Student: The target is a UreE urease accessory N-terminal domain-containing protein from Coriobacteriia, with this sequence: MLCCEVLGNLGDHGFAAGLGDFDVDHVDIDWHEAFKKLHRKTSEQGREVGIRLGDWVLSRGLSDGDVLGVVEGEGGCGADGRAAVAGAGAGGKKTVVAVRLLPTKCLVVDVAEDHPFMLAKVGWEVGNTHTPLFYGEGAYQVLCEYSEPLERLLSGAHAVELTVAERVLDPARRVSASGHHHPHGEGHHHGEGGHGHDHGSEAGAAALSHGRCHDHDHGPSSHGCCHGHDHHGE

The starting design is a 72-residue minibinder: MKRYEISEVMSEYLYGVARDEYGSDYKNYYRFVEKDGKYYIDVKSDEPEDAPHYNYLMDVFRELDMNPPIVN

Predicted complex (target, then binder):
């Protein structure tokens, strides 16, 4: 399965409702690799998935629930739990292939509601270590990836409670100065310099030949998924 | 010339990657072959001037965590 763009997100109720009746086949992405353009994954249902994204992903990242593709009624991996010869065929229940961000070990930082200035101090301290910071639950919680030095630093902070827990660090919830998402704590990389719309012809990627031995003069098929330098309106 | 055995999905995928990098010039460096229900990518590797395109493919394999077998 080839995926060249994000079609929408399952957390967007309008988008999800527009998909109709579906099940979900997850592609597991570690948050560290969420900013990569190229992925080769095996989905939860056993699909081999090739992900080839434009430069936009270098700053936005893949978010939890991002939809990579939609498969109509096909049961290559057994929609009914058998290696069904003719799967559900045309008109079967669709399968949505979507990103599932893996949890990682985090510092969960809770700032007391009567000490709101400590949230700014926490943000400054974490930022000063070049550690990406993420919004947590509510206005007084932030998350970052666990490190022993950062745990020690924040343990001395007034009106702060720390919890070590497994959490999803979603690029869509990253704290940033301008709404950019950065591949690492440096804050300026391709997010602004990329040619996220440039590469585009693409998807003419294709298809493969059939037959014995042939040069690749034939076989491009028009998969929309490989033409996706486009998101973000660039 | 080296031949790597790849999956059908990776054959379509790597074609897209090669087209994106080299445009129509990809044909000078790579050949995609289907034979007896199997899929291959051939890459020139015998001359010093082949090294950039060979190394690019090896970098893509590394990025994708691929280790395709070489086939004669």
């Amino acid at each position: 399965m080839l995926c060249c763009e994000v079609l929408g997100n399952l957390g967007d109720h309008g988008f999800a409702a527009g998909l109709g009746d579906f099940d979900v086949d997850h592609v597991d992405i570690d948050w560290h690799e969420a900013f990569k353009k190229l992925h080769r994954k095996t989905s939860e249902q056993g699909r081999e998935v090739g992900i080839r994204l434009g430069d936009w992903v270098l700053s936005r990242g893949l978010s939890d629930g991002d939809v990579l593709g939609v498969v109509e009624g096909e049961g290559g991996c057994g929609a009914d739990g058998r290696a069904a010869v003719a799967g559900a065929g045309a008109g079967g229940k669709k399968t949505v292939v979507a990103v599932r961000l893996l949890p990682t070990k985090c510092l969960v930082v809770d700032v007391a509601e009567d000490h709101p200035f400590m949230l700014a101090k926490v943000g400054w301290e974490v930022g000063n270590t070049h550690t990406p910071l993420f919004y947590g639950e509510g206005a007084y919680q932030v998350l970052c990836e666990y490190s022993e030095p950062l745990e020690r630093l924040l343990s001395g902070a007034h009106a702060v409670e720390l919890t070590v827990a497994e959490r999803v660090l979603d690029p869509a919830r990253r704290v940033s100065a301008s709404g950019h998402h950065h591949p690492h704590g440096e804050g300026h990389h391709h997010g602004e310099g990329g040619h996220g719309h440039d590469h585009g012809s693409e998807a003419g990627a294709a298809a493969l030949s059939h037959g014995r031995c042939h040069d690749h003069d034939h076989g491009p098929s028009s998969h929309g998924c490989c033409h996706g330098h486009d998101h973000h309106g660039e | 010339m080296k031949r790597y055995e790849i999956s059908e999905v990776m054959s379509e995928y790597l074609y897209g990657v090669a087209r994106d990098e080299y445009g129509s010039d990809y044909k000078n460096y790579y050949r995609f072959v289907e034979k007896d229900g199997k899929y291959y990518i051939d890459v020139k590797s015998d001359e010093p001037e082949d090294a950039p395109h060979y190394n690019y493919l090896m970098d893509v394999f590394r990025e994708l965590d691929m280790n395709p077998p070489i086939v004669n």

How does it sit on the target?

Tutor: The prediction cannot place it with any certainty. All structures and binding effects here are computed estimates, untested by experiment.

Student: What does Y13R do in the first round?

Tutor: It ranks lower than the start and is dropped. An aromatic ring in the binder's first helix becomes a flexible, positive side chain, but neither version docks reliably, so contacts cannot explain the loss.

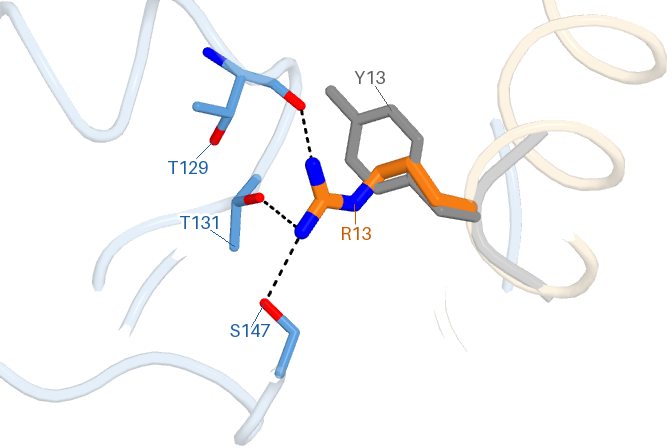
Y13R is overlaid near target Thr129, Thr131 and Ser147, with the old side chain gray, the new one orange and target residues blue. Here and below, any dashes link polar atoms that lie close in one sampled model; the text follows the consensus of the predictions, so the two can differ.

Student: And E34W, in the binder's second strand?

Tutor: Computed binding goes down, so the start stays. A large ring replaces an acid, with the binder's placement still uncertain.

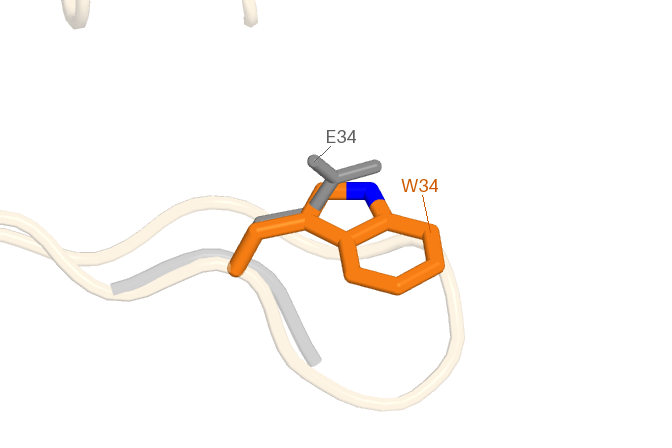
E34W is shown with no target residue close enough to draw.

Student: What about V60I, in the third helix?

Tutor: It ranks about the same and is not kept. The slightly larger hydrophobic side chain leaves the docking unresolved.

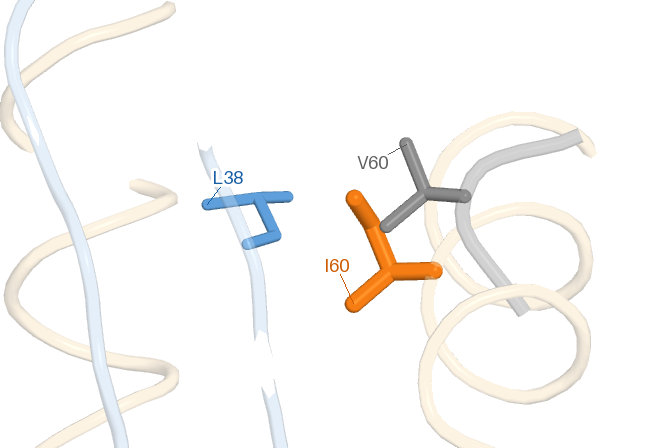
V60I is shown with target Leu38.

Student: How does L64Q fare, in that same helix?

Tutor: Again there is little change, and binder Leu64 stays. With either leucine or polar glutamine, there is no dependable interface to interpret.

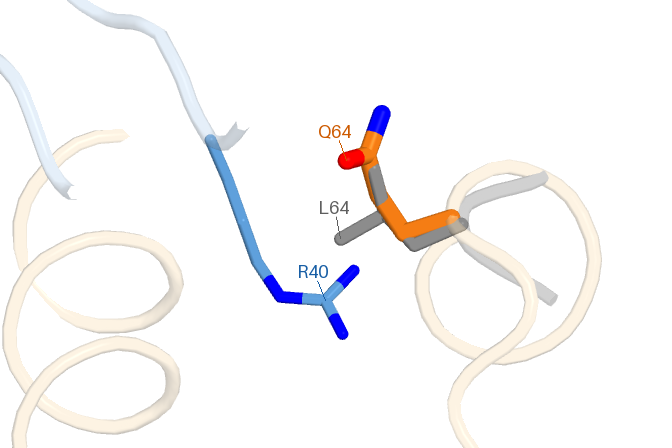
L64Q is overlaid near target Arg40.

Student: What happens with F32W, in the second strand?

Tutor: It ranks higher and becomes the best design so far. The binder now has a credible placement, yet its Trp32 makes no consistent target contact. The larger ring may help indirectly, through the binder's own fold.

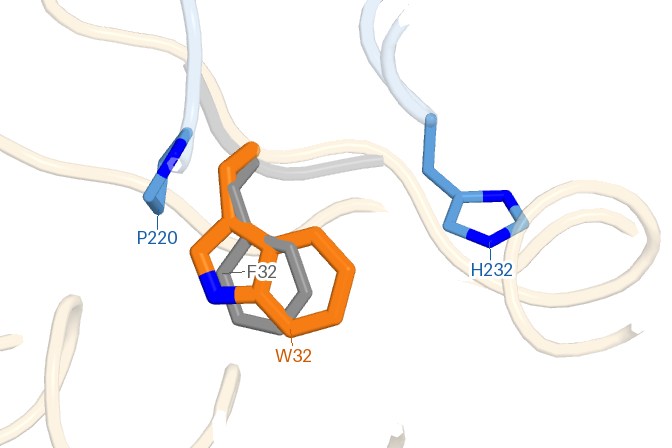
F32W is overlaid near target Pro220 and His232.

Student: And adding I70L to that?

Tutor: Computed binding is essentially unchanged, so it is left out. The binder shifts, but neither isomer at this loop position steadily touches the target.

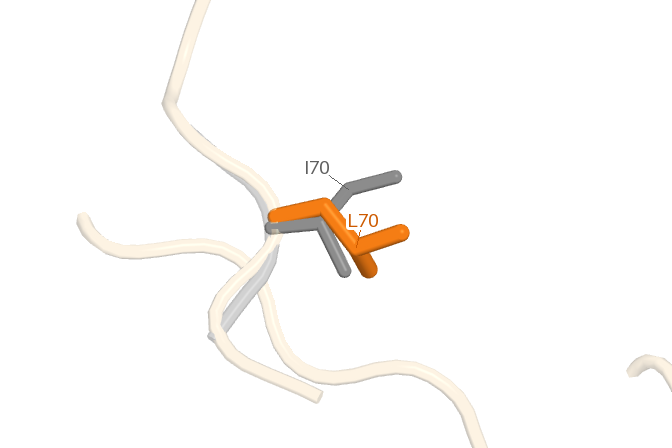
I70L is shown without nearby target residues.

Student: What does Y30F do?

Tutor: It is predicted to bind better, making F32W+Y30F the best design so far. This second-strand position loses a hydroxyl and the binder shifts. Neither ring engages the target consistently, so direct contacts do not explain the gain.

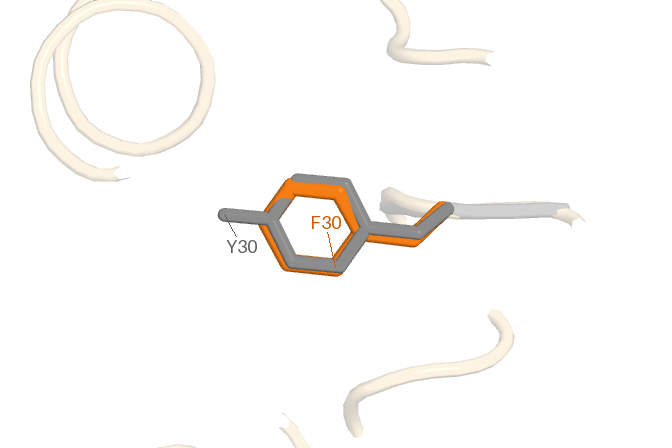
Y30F is shown with no target residue in drawing range.

Student: How about M10Y, in the first helix?

Tutor: It ranks far lower and is discarded. Binder Met10 lies against target Arg40 and Glu48, whereas with tyrosine the docking becomes uncertain. Flexible methionine probably fits along those long side chains where a rigid ring cannot.

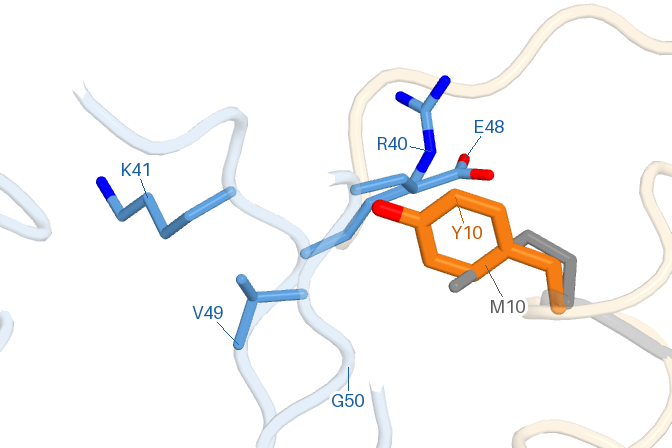
M10Y is overlaid on the earlier pose near target Arg40, Glu48 and Gly50.

Student: What if W32F restores the original phenylalanine?

Tutor: Computed binding goes down, so binder Trp32 stays. Neither residue has a steady target contact, but tryptophan is now favored both with and without Y30F.

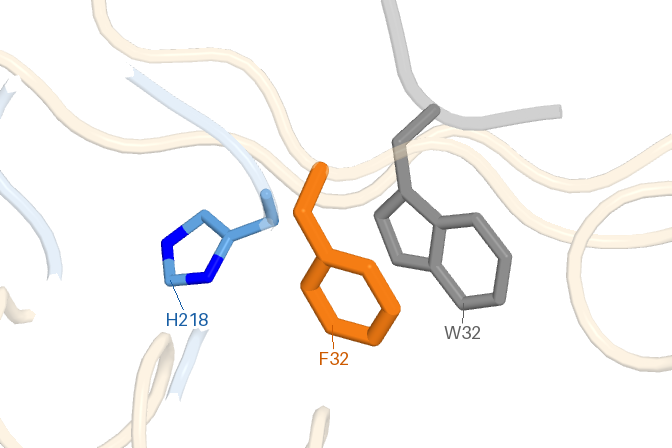
W32F is shown with target His218.

Student: And M66Q, in a binder loop?

Tutor: That is predicted to bind worse and is dropped. Binder Met66 rests against target Arg40; with glutamine, the binder sits differently and this residue only grazes target Leu2. Methionine may suit the hydrocarbon stretch of arginine better than an amide does.

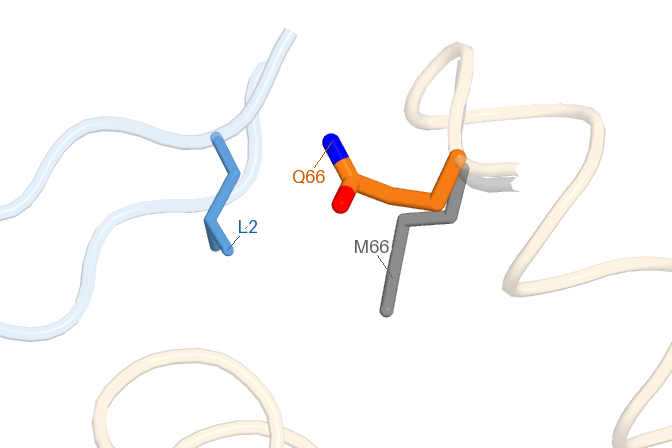
M66Q is overlaid near target Leu2.

Student: What does L64Q do on the F32W+Y30F design?

Tutor: Here it ranks lower, so leucine remains. Binder Leu64 nestles against target Leu38, His39 and Arg40, with a backbone hydrogen bond to that arginine. In a different pose, glutamine keeps the Arg40 contacts and adds a hydrogen bond there, but loses Leu38 and His39. The extra bond apparently cannot repay the lost packing.

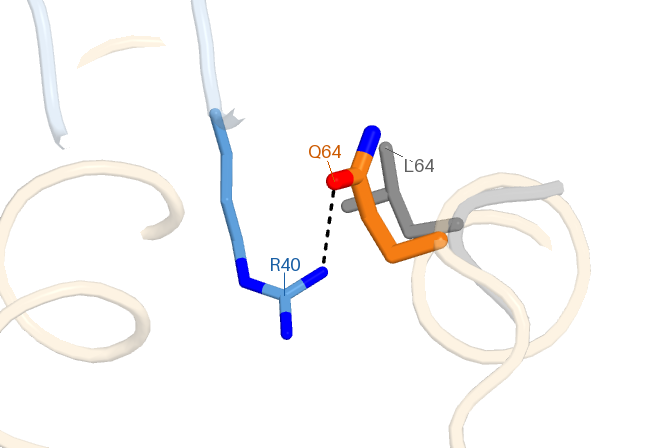
L64Q is overlaid beside target Arg40.

Student: What about V17D, in the first helix?

Tutor: Computed binding goes down sharply, and valine is kept. Binder Val17 touches target Leu38 and Arg52, while the aspartate version has no reliable placement. An acid might pair with arginine, but burying its charge beside leucine probably costs too much.

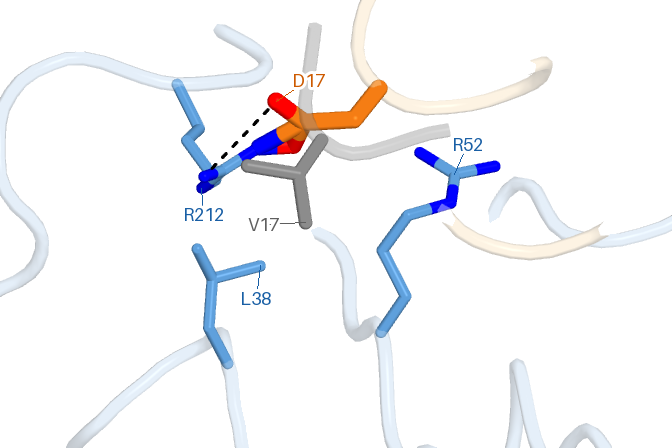
V17D is shown with target Leu38, Arg52 and Arg212.

Student: And E12L, in the same helix?

Tutor: It ranks much lower and is set aside. Binder Glu12 lies against target Leu2 and His227, and with leucine the docking loses definition. Those contacts do not readily explain so large a loss; perhaps a polar residue here helps orient the helix.

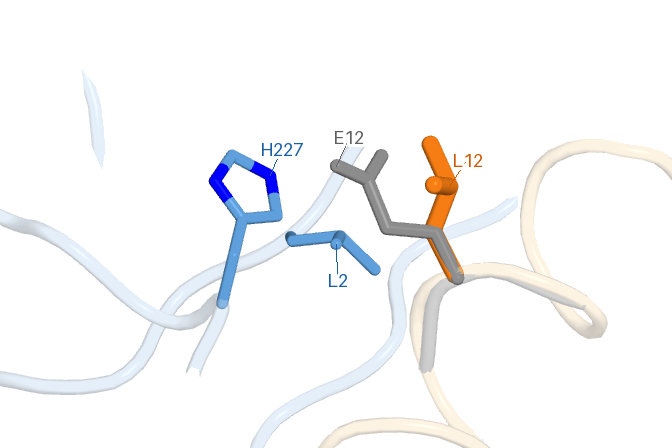
E12L is overlaid on the earlier pose near target Leu2 and His227.

Student: How does D20T turn out?

Tutor: It is predicted to bind far worse, so aspartate stays. Asp20, in the binder's first helix, leans on target Arg52 and forms a salt bridge with it. Neutral threonine cannot supply that charge pairing, which may be why the binder no longer settles in place.

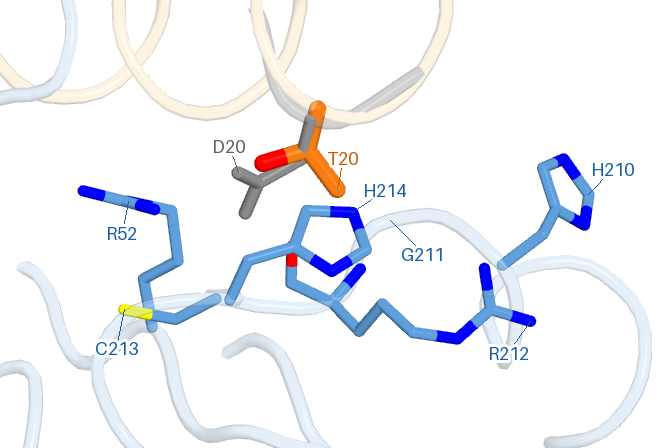
D20T is overlaid on the earlier pose near target Arg52 and His210 through His214.

Student: What does Y13L do?

Tutor: It ranks far higher and joins F32W+Y30F in the best design so far. Binder Tyr13 contacts target Leu2, Gly50, Ile51 and Arg52, and hydrogen bonds to the target backbone at His39 and Ile51. Leucine keeps only the packing with Leu2, Gly50 and Arg52. The pose shifts, binder Met10 leaves target Glu48, and binder Glu12 leaves target Leu2. A smaller nonpolar side chain may seat the helix better on these strands, outweighing the lost contacts.

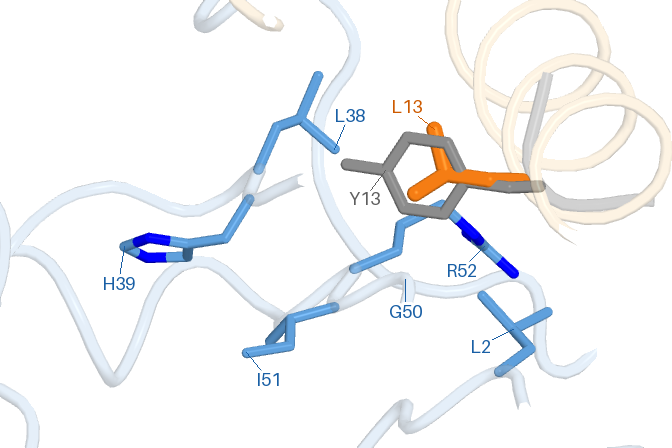
Y13L is overlaid near target Leu2, Leu38, His39, Gly50, Ile51 and Arg52.

Student: And E8P on top of that?

Tutor: The ranking hardly moves, and it is not carried forward. The binder shifts, with neither residue holding a target contact. Proline is often tolerated at the start of a helix, which may apply here.

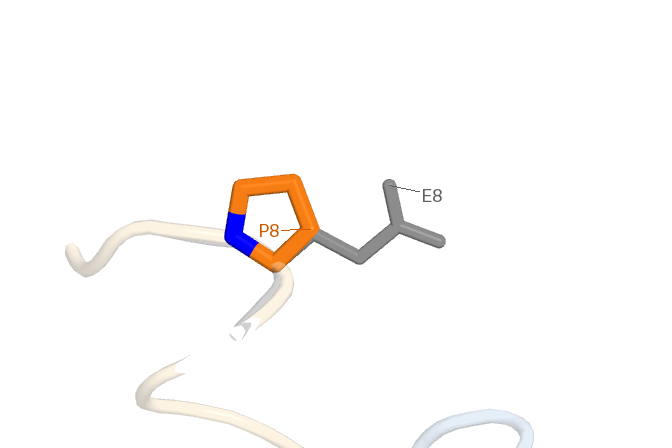
E8P is shown with no target residue nearby.

Student: How does L64Q fare with Y13L present?

Tutor: Computed binding goes down steeply, so binder Leu64 is retained. In a shifted pose, glutamine keeps contact with target Leu38 and the backbone hydrogen bond to Arg40, but loses the packing against His39 and Arg40. Leucine's broader contact seems to matter once there is a defined interface, which would fit this mutation's neutrality in the starting design.

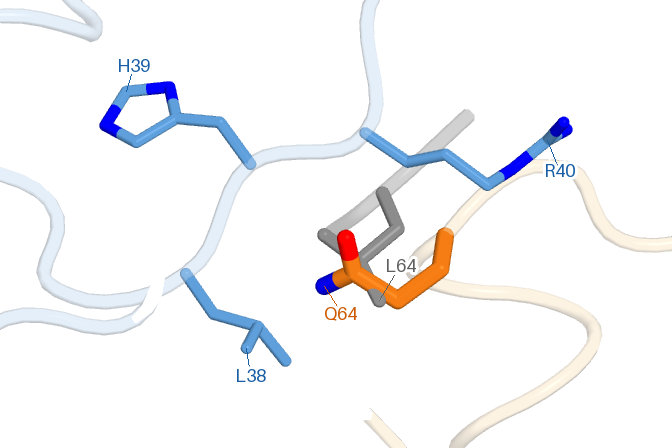
L64Q is shown with target Leu38, His39 and Arg40.

Student: Which design is best overall?

Tutor: Y13L+Y30F+F32W, which ranks far higher than the start and has a confidently predicted interface: MKRYEISEVMSELLYGVARDEYGSDYKNYFRWVEKDGKYYIDVKSDEPEDAPHYNYLMDVFRELDMNPPIVN

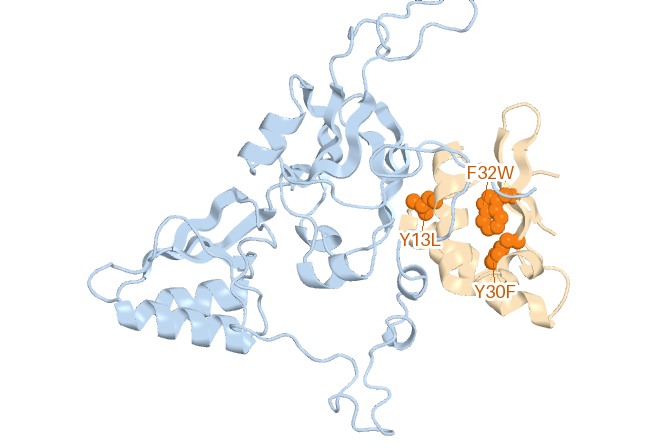
The final complex shows the target pale blue and the binder pale orange, with the Y13L+Y30F+F32W side chains as orange spheres.

Student: So what does this target want from a binder?

Tutor: The predictions favor nonpolar packing across its strands, with polar partners alongside. On the binder's first helix, that means Leu13 against target Leu2, Gly50 and Arg52, compact Val17 against Leu38, flexible Met10 against Arg40, and acidic Asp20 paired with Arg52. Binder Ser7 hydrogen bonds to target Glu48, Val9 meets target Met1 and Glu48, and Tyr15 meets target His232, though no mutation tests these.

A second patch, binder Glu63 through Met66, covers target Leu38 through Arg40. It favors hydrophobic Leu64 and Met66, with backbone hydrogen bonds from binder Leu64 and Asp65 to target Arg40. Binder Phe30 and Trp32 are preferred without steady contact.

The predictions disfavor arginine or tyrosine at binder position 13, tyrosine at 10, leucine at 12, aspartate at 17, threonine at 20, and glutamine at 64 or 66. On this surface, a well-fitting side chain appears to be worth more than an extra hydrogen bond.